# Nanobody substitutions against a Campylobacterales peptidase

Target, a Campylobacterales peptidase (possibly a single domain of it): MNENIITLEYVDVFDNDKQKNISFSKDLVNHNCIKSLFALLVDGESMQPLIKDKSVVIADLSKKQLEDDSIYIIYFENKMWIKKAKFSNDEFNFISINDNFKHLVYKQKDVHVVAKVVLTFTKL

Starting binder, a nanobody of 116 residues: QLQLVESGGGLVQAGGSMRLSCAASGSISGALIGWHRQAPGKQRELVAAIYGDRTNDDDSVKGRFTISRDNTKNTVYLQMNSLKVEDTAVYYCARPDPSASGKIYWGQGTQVTVSS

In silico complex, binder last:
């Protein structure tokens, strides 16, 4: 393996749950987070509209401190979601990017932050 | 259908240690697995997660809890040290649907009670 390449495994549920790989340059991420990265294949029906269906997202398990406008994997009401964090009135809330769902706001106290999304790979 | 079964809970004195086990009915290789807890009257919260050899723990348990796994036994462990009364909760292991479709598979839970 090239020393400047990260390779992560993910499950392809559209291909009989086969384990597959995605590889990319270490230059695309902070080197301090490499050991805490993982990859997920997005199923568009379960994910909110910022990230297209069948994209692979790269997320950092070590980054649970919230940043305004950053994207996070969260658990809410027995489901995993990808949402944007927004800071206002001295607190963070989680929102969808889709204009049709901007009214759905989840407070930080009601969700469990899992990881920060740092990259997406989308097939055109 | 993936099934998760927790074990190892019980009564322990403050300052003590306990190890929880989460046995999966199928492979945990390539899976994100988390330990969560729910104290009385509180929401369920993630306390530690593992993916491959990558781990993270919540600030509330930082340095006291260690998540690990044994892929040959399809089991994830939570080693809990320096236990405090506020660690009293039902502990659940959880695995998101591999497709990231949003569904989370939960175990039945195991009670941990920390007495002073």

The site combines hydrophobic target residues, including Phe38, Leu61, Tyr75 and Met80, with exposed backbone and charged groups such as Asp43 and Lys64. The binder's CDR1 and CDR2 loops lie near target Phe38, while CDR3 reaches target Val13, Asp43 and the stretch from Tyr75 to Met80. Framework residues also make contact. Numbering is sequential along each chain and follows no antibody scheme.

All structures and binding outcomes here are computed rather than measured. Each round makes one substitution in the parent sequence, meaning the best binder so far.

## Round 1: Leu32Val

Binder Leu32, in CDR1, rests against target Phe38 and Leu61. Shortening it to valine is predicted to destabilize the complex, so leucine stays. The model cannot place the valine with confidence, which leaves its contacts unknown, though it may be too short to reach this hydrophobic pair.

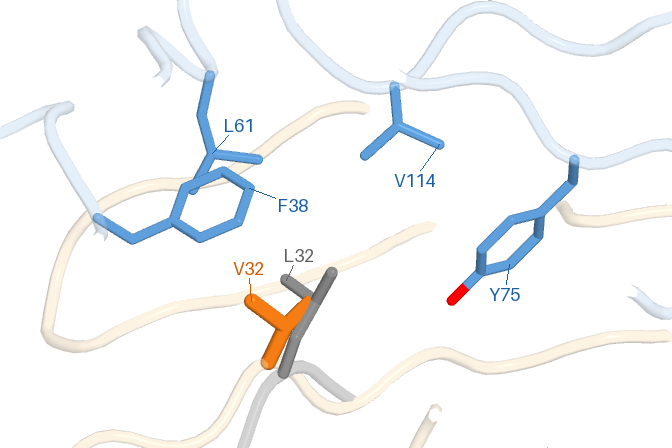
Leu32Val near target Phe38, Leu61, Tyr75 and Val114, with the old side chain in gray, the new one in orange and target residues in blue. In every panel, a dashed line is a polar contact in that particular model; the text counts only contacts that most of the models share.

## Round 2: Ser99Tyr

In the binder's CDR3, Ser99 touches only target Val13. Tyrosine is predicted to stabilize the complex greatly, and it enters the parent sequence.

The new side chain spans target Val13, Leu41 and Asp43. Next door, binder Ala100 gains a backbone hydrogen bond with target Leu41 and contact with target Ile82, while binder Gln43 bonds to the backbone of target Lys109. The ring probably covers surface that serine leaves open and helps seat the loop.

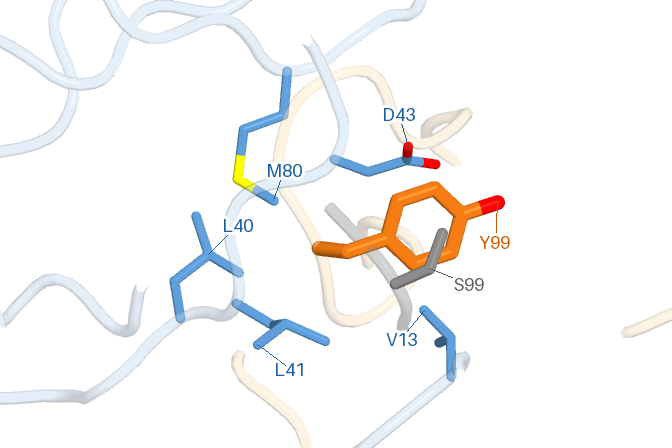
Ser99Tyr with target Val13, Leu41 and Asp43.

## Round 3: Leu32Met

Methionine replaces binder Leu32, the CDR1 contact with target Phe38 and Leu61. This is predicted to destabilize the complex and is not kept.

Methionine still meets target Phe38 but trades Leu61 for Tyr75 and Val114. Binder Pro96 and Trp106 both lose their own contact with target Tyr75, suggesting that the longer, flexible chain disturbs its neighbors' packing.

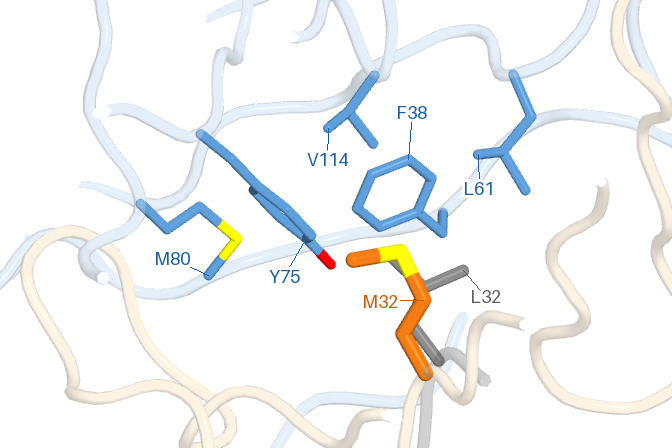
Leu32Met among target Phe38, Leu61, Tyr75 and Val114.

## Round 4: Gly30Asp

Binder Gly30, in CDR1, has no consistent contact with the target. An aspartate here is predicted to destabilize the complex, and glycine remains.

The aspartate touches target Gln19 but brings its negative charge close to target Glu9. Repulsion between the two acids is a likely cost. Binder Tyr99 also loses contact with target Leu41.

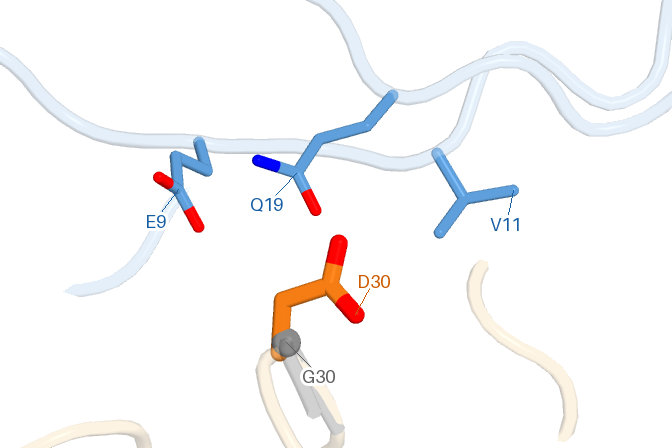
Gly30Asp beside target Glu9, Val11 and Gln19.

## Round 5: Pro96Leu

Binder Pro96 lies in CDR3 against target Tyr75 and Met80. Exchanging it for leucine is predicted to destabilize the complex, so the parent sequence keeps proline.

Leucine retains only the contact with target Met80. The binder shifts, and its Gln43 and Arg44 lose hydrogen bonds to target Lys109 and His112. Proline's rigid ring may hold CDR3 in a shape that lets loop and framework engage together.

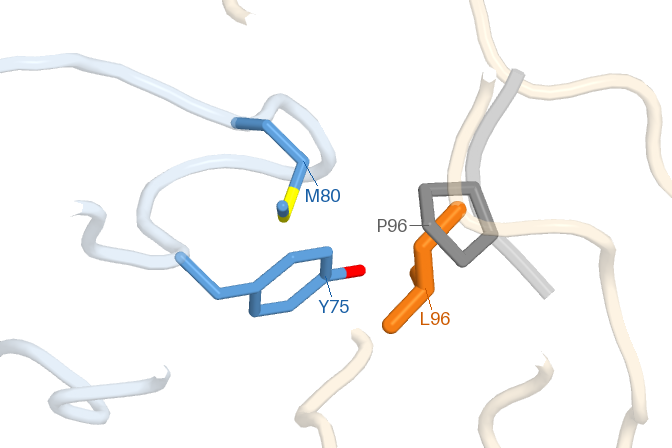
Pro96Leu with target Tyr75 and Met80.

## Round 6: Ile104Leu

Late in CDR3, binder Ile104 contacts target Tyr75, Asn78 and Lys79 and shares a backbone hydrogen bond with that asparagine. Its isomer leucine is predicted to destabilize the complex severely and is discarded.

Leucine touches the same three residues, but the backbone bond disappears, the binder moves, and binder Pro96 leaves target Tyr75. Isoleucine branches at its beta carbon, which favors an extended backbone, so moving the branch may upset both packing and local conformation.

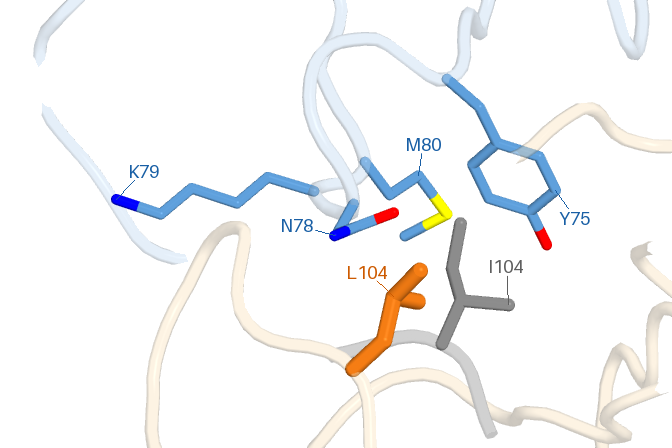
Ile104Leu with target Tyr75, Asn78, Lys79 and Met80.

## Round 7: Ala100Val

Binder Ala100, in CDR3, touches target Ile82 and pairs its backbone with target Leu41. Valine is predicted to stabilize the complex and is carried forward alongside Tyr99.

It nestles among target Leu40, Val42, Trp81 and Ile82, keeping the Leu41 bond and adding a backbone bond with target Asp43. The two extra methyl groups appear to fill a hydrophobic pocket, and valine's preference for extended backbone may support strand-like pairing.

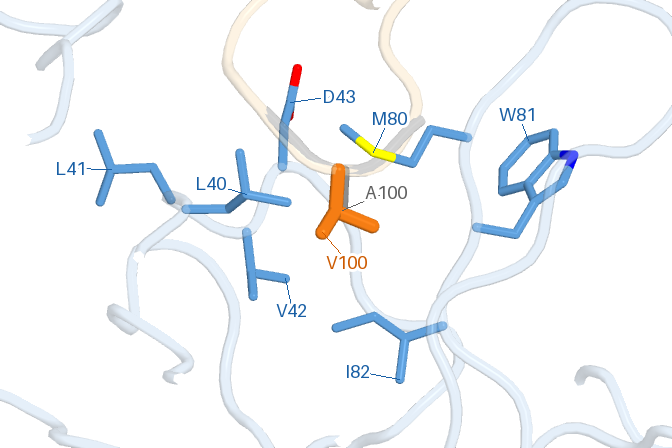
Ala100Val with target Leu40 through Asp43, Trp81 and Ile82.

## Round 8: Arg54Ala

In CDR2, binder Arg54 lies against target Leu8 and hydrogen-bonds to the backbone of target Ile34. Trimming it to alanine is predicted to destabilize the complex, so arginine is retained.

Alanine touches only target Ser36, and farther away binder His36 loses its hold on target His112. The likely loss is arginine's ability to deliver hydrogen-bond donors to distant backbone carbonyls.

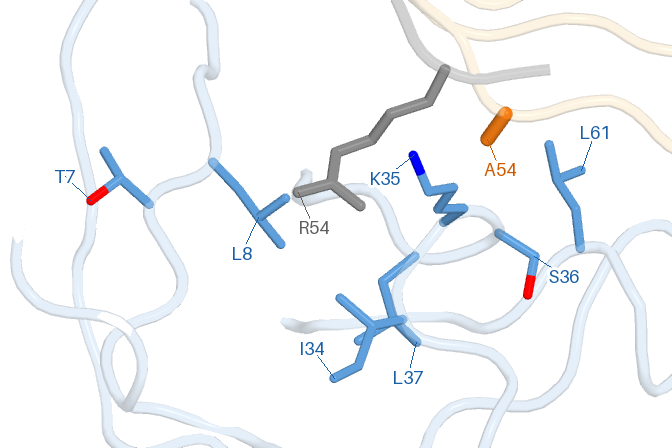
Arg54Ala near target Leu8, Ile34, Lys35 and Ser36.

## Round 9: Gly102Lys

Binder Gly102, in CDR3, forms a backbone-to-backbone hydrogen bond with target Met80. Introducing lysine is predicted to destabilize the complex by a wide margin, and the parent sequence is unchanged.

Lysine makes a salt bridge with target Asp43, but the Met80 bond is gone, as are the contacts between binder His36 and target His112. Glycine probably permits a close approach or backbone shape that lysine cannot match, and the new charge pair does not appear to compensate.

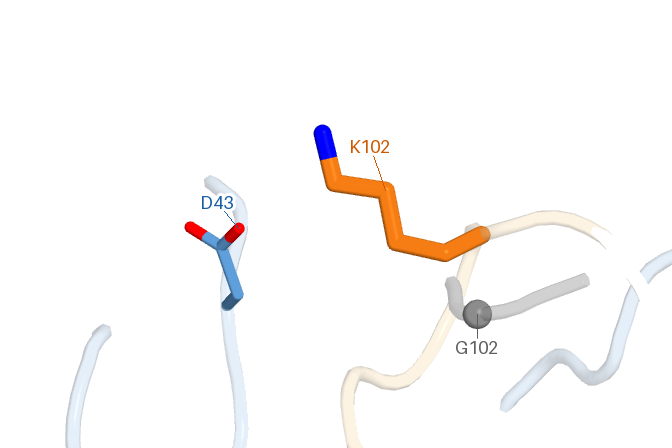
Gly102Lys beside target Asp43.

## Round 10: Tyr51Phe

Binder Tyr51, in CDR2, leans on target Phe38 and hydrogen-bonds to the backbone of target Glu9 and Ala39. Phenylalanine, which lacks the hydroxyl, is predicted to leave stability about the same, and the parent sequence keeps tyrosine.

The ring still meets target Phe38, while both hydrogen bonds vanish. They may bring little net benefit, since polar groups must give up bonds to water to form them.

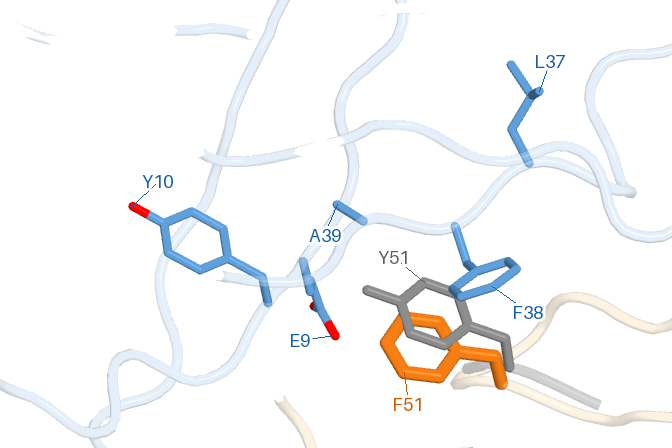
Tyr51Phe with target Glu9, Phe38 and Ala39.

## Round 11: Tyr99Arg

Binder Tyr99 covers target Val13, Leu41 and Asp43. Arginine in its place is predicted to destabilize the complex and is not adopted.

It keeps contact with target Val13 and forms a salt bridge with Asp43, but no longer touches Leu41. Binder Val100 loses both backbone bonds to the target. The aromatic ring seems to support that neighboring pairing better than a complementary charge does.

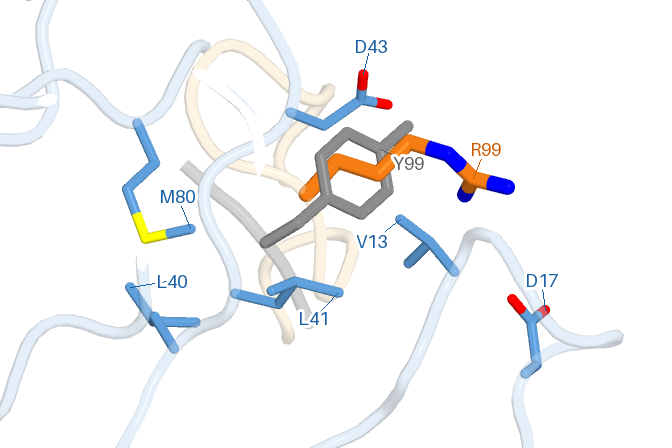
Tyr99Arg near target Val13, Asp17, Leu41 and Asp43.

## Round 12: Ile104Thr

In the current parent sequence, binder Ile104 contacts target Tyr75, Asn78, Lys79 and Met80, with a backbone bond to Asn78. Threonine is predicted to destabilize the complex sharply, so isoleucine stays.

Threonine hydrogen-bonds to the backbone of target Asn78 but loses the packing. Because it too is beta-branched, branching alone seems insufficient, and the position probably needs nonpolar bulk as well.

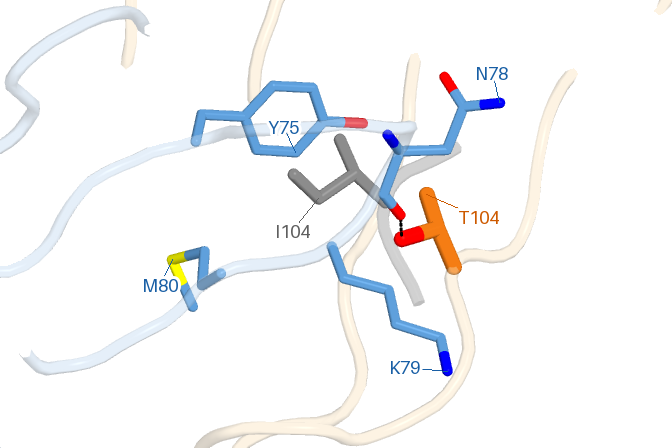
Ile104Thr with target Tyr75, Asn78, Lys79 and Met80.

## Round 13: Arg54Tyr

Tyrosine replaces binder Arg54, which reaches target Leu8 and the backbone of target Ile34. The substitution is predicted to destabilize the complex and is dropped.

The ring rests on target Lys35 and makes no hydrogen bond to the target. Together with the alanine result, this suggests that bulk cannot stand in for arginine's flexible reach and backbone bonding.

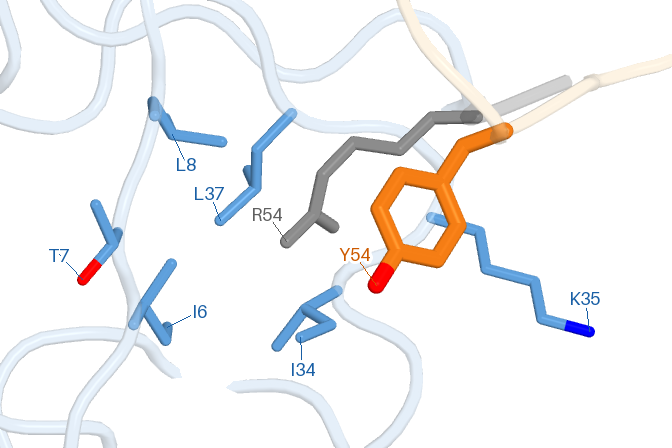
Arg54Tyr near target Leu8, Ile34 and Lys35.

## Round 14: Tyr99Ser

Binder Tyr99, in contact with target Val13, Leu41 and Asp43, returns to the original serine, now with Val100 beside it. The reversion is predicted to destabilize the complex, and tyrosine remains.

Serine reaches only target Val13, and binder Val100 loses its backbone bond with target Asp43. The ring thus appears to contribute even when valine occupies the adjacent pocket.

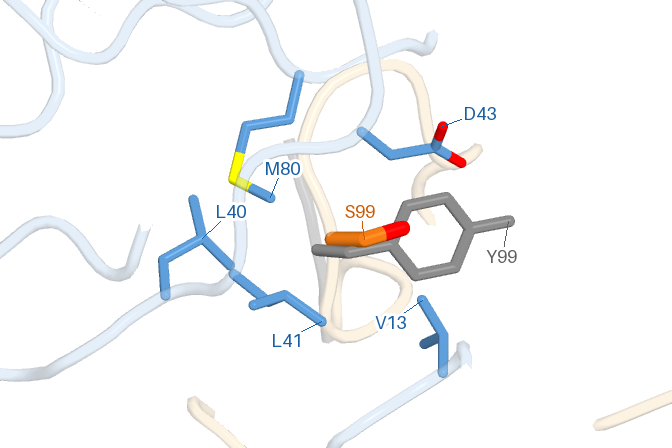
Tyr99Ser with target Val13, Leu41 and Asp43.

## Round 15: Tyr51Trp

Tryptophan replaces binder Tyr51, which contacts target Phe38 and bonds to the backbone of target Glu9 and Ala39. This is predicted to stabilize the complex, and Trp51 joins the parent sequence.

The larger ring spreads over target Ser36, Leu37, Phe38 and Leu61 and hydrogen-bonds to the Leu37 backbone. Binder Leu32 and Ala49 give up contact with target Leu61, while binder Trp106 gains target His112. Since phenylalanine makes little difference, broader packing is a plausible source of the gain, perhaps aided by the new bond.

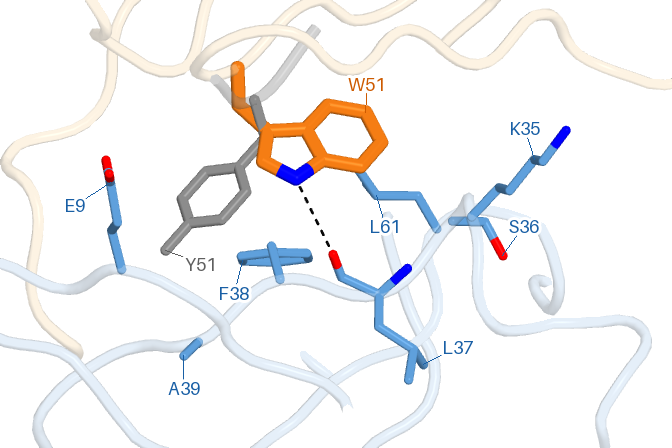
Tyr51Trp with target Ser36, Leu37, Phe38 and Leu61.

## Round 16: Ile104Leu

Leucine is tried at binder position 104 with Val100 and Trp51 now present, replacing the isoleucine that touches target Tyr75, Asn78, Lys79 and Met80. It is predicted to destabilize the complex, though less severely than in round 6, and is not kept.

This time the backbone bond with target Asn78 survives. Of the four packing partners, leucine misses target Met80, and binder Trp106 loses its hydrogen bond to target Asn78. Isoleucine's shape seems to fit better in both backgrounds, with the size of the penalty depending on the surrounding sequence.

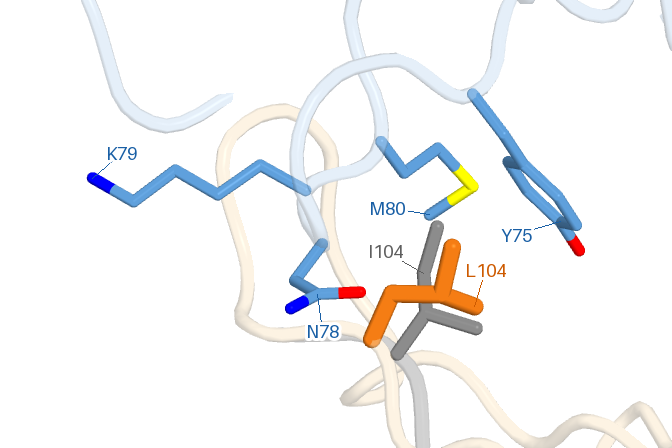
Ile104Leu beside target Tyr75, Asn78, Lys79 and Met80.

## The resulting design

The best design carries Tyr51Trp + Ser99Tyr + Ala100Val. It is predicted to form a far more stable complex than the starting binder, and its interface is modelled with confidence.

Final sequence: QLQLVESGGGLVQAGGSMRLSCAASGSISGALIGWHRQAPGKQRELVAAIWGDRTNDDDSVKGRFTISRDNTKNTVYLQMNSLKVEDTAVYYCARPDPYVSGKIYWGQGTQVTVSS

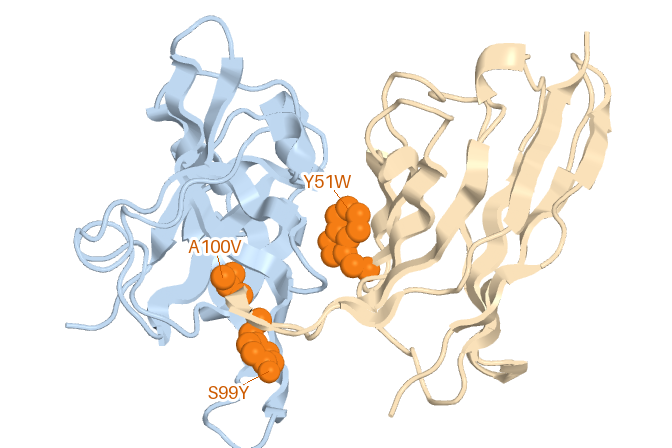
The whole final complex, with the target in pale blue, the binder in pale orange and the side chains of Tyr51Trp + Ser99Tyr + Ala100Val as orange spheres.

## What this target wants from a binder

The predictions favor close hydrophobic packing combined with hydrogen bonds to the target's backbone. In the binder's CDR3, that means tyrosine at 99 across target Val13, Leu41 and Asp43, and valine at 100 in the pocket lined by target Leu40, Val42, Trp81 and Ile82. They also favor keeping binder Pro96 against target Tyr75, glycine at 102 for backbone pairing with target Met80, and a nonpolar, beta-branched isoleucine at 104.

Around target Phe38, the preferred binder residues are a broad aromatic tryptophan at 51 and leucine at 32, with a long hydrogen-bond donor, arginine, at 54.

The predictions argue against an acid at binder position 30 near target Glu9, and against salt bridges to target Asp43 that come at the expense of backbone pairing. Even conservative exchanges at binder positions 32 and 104 are predicted to destabilize the complex, so side-chain shape appears to matter there as well as hydrophobicity.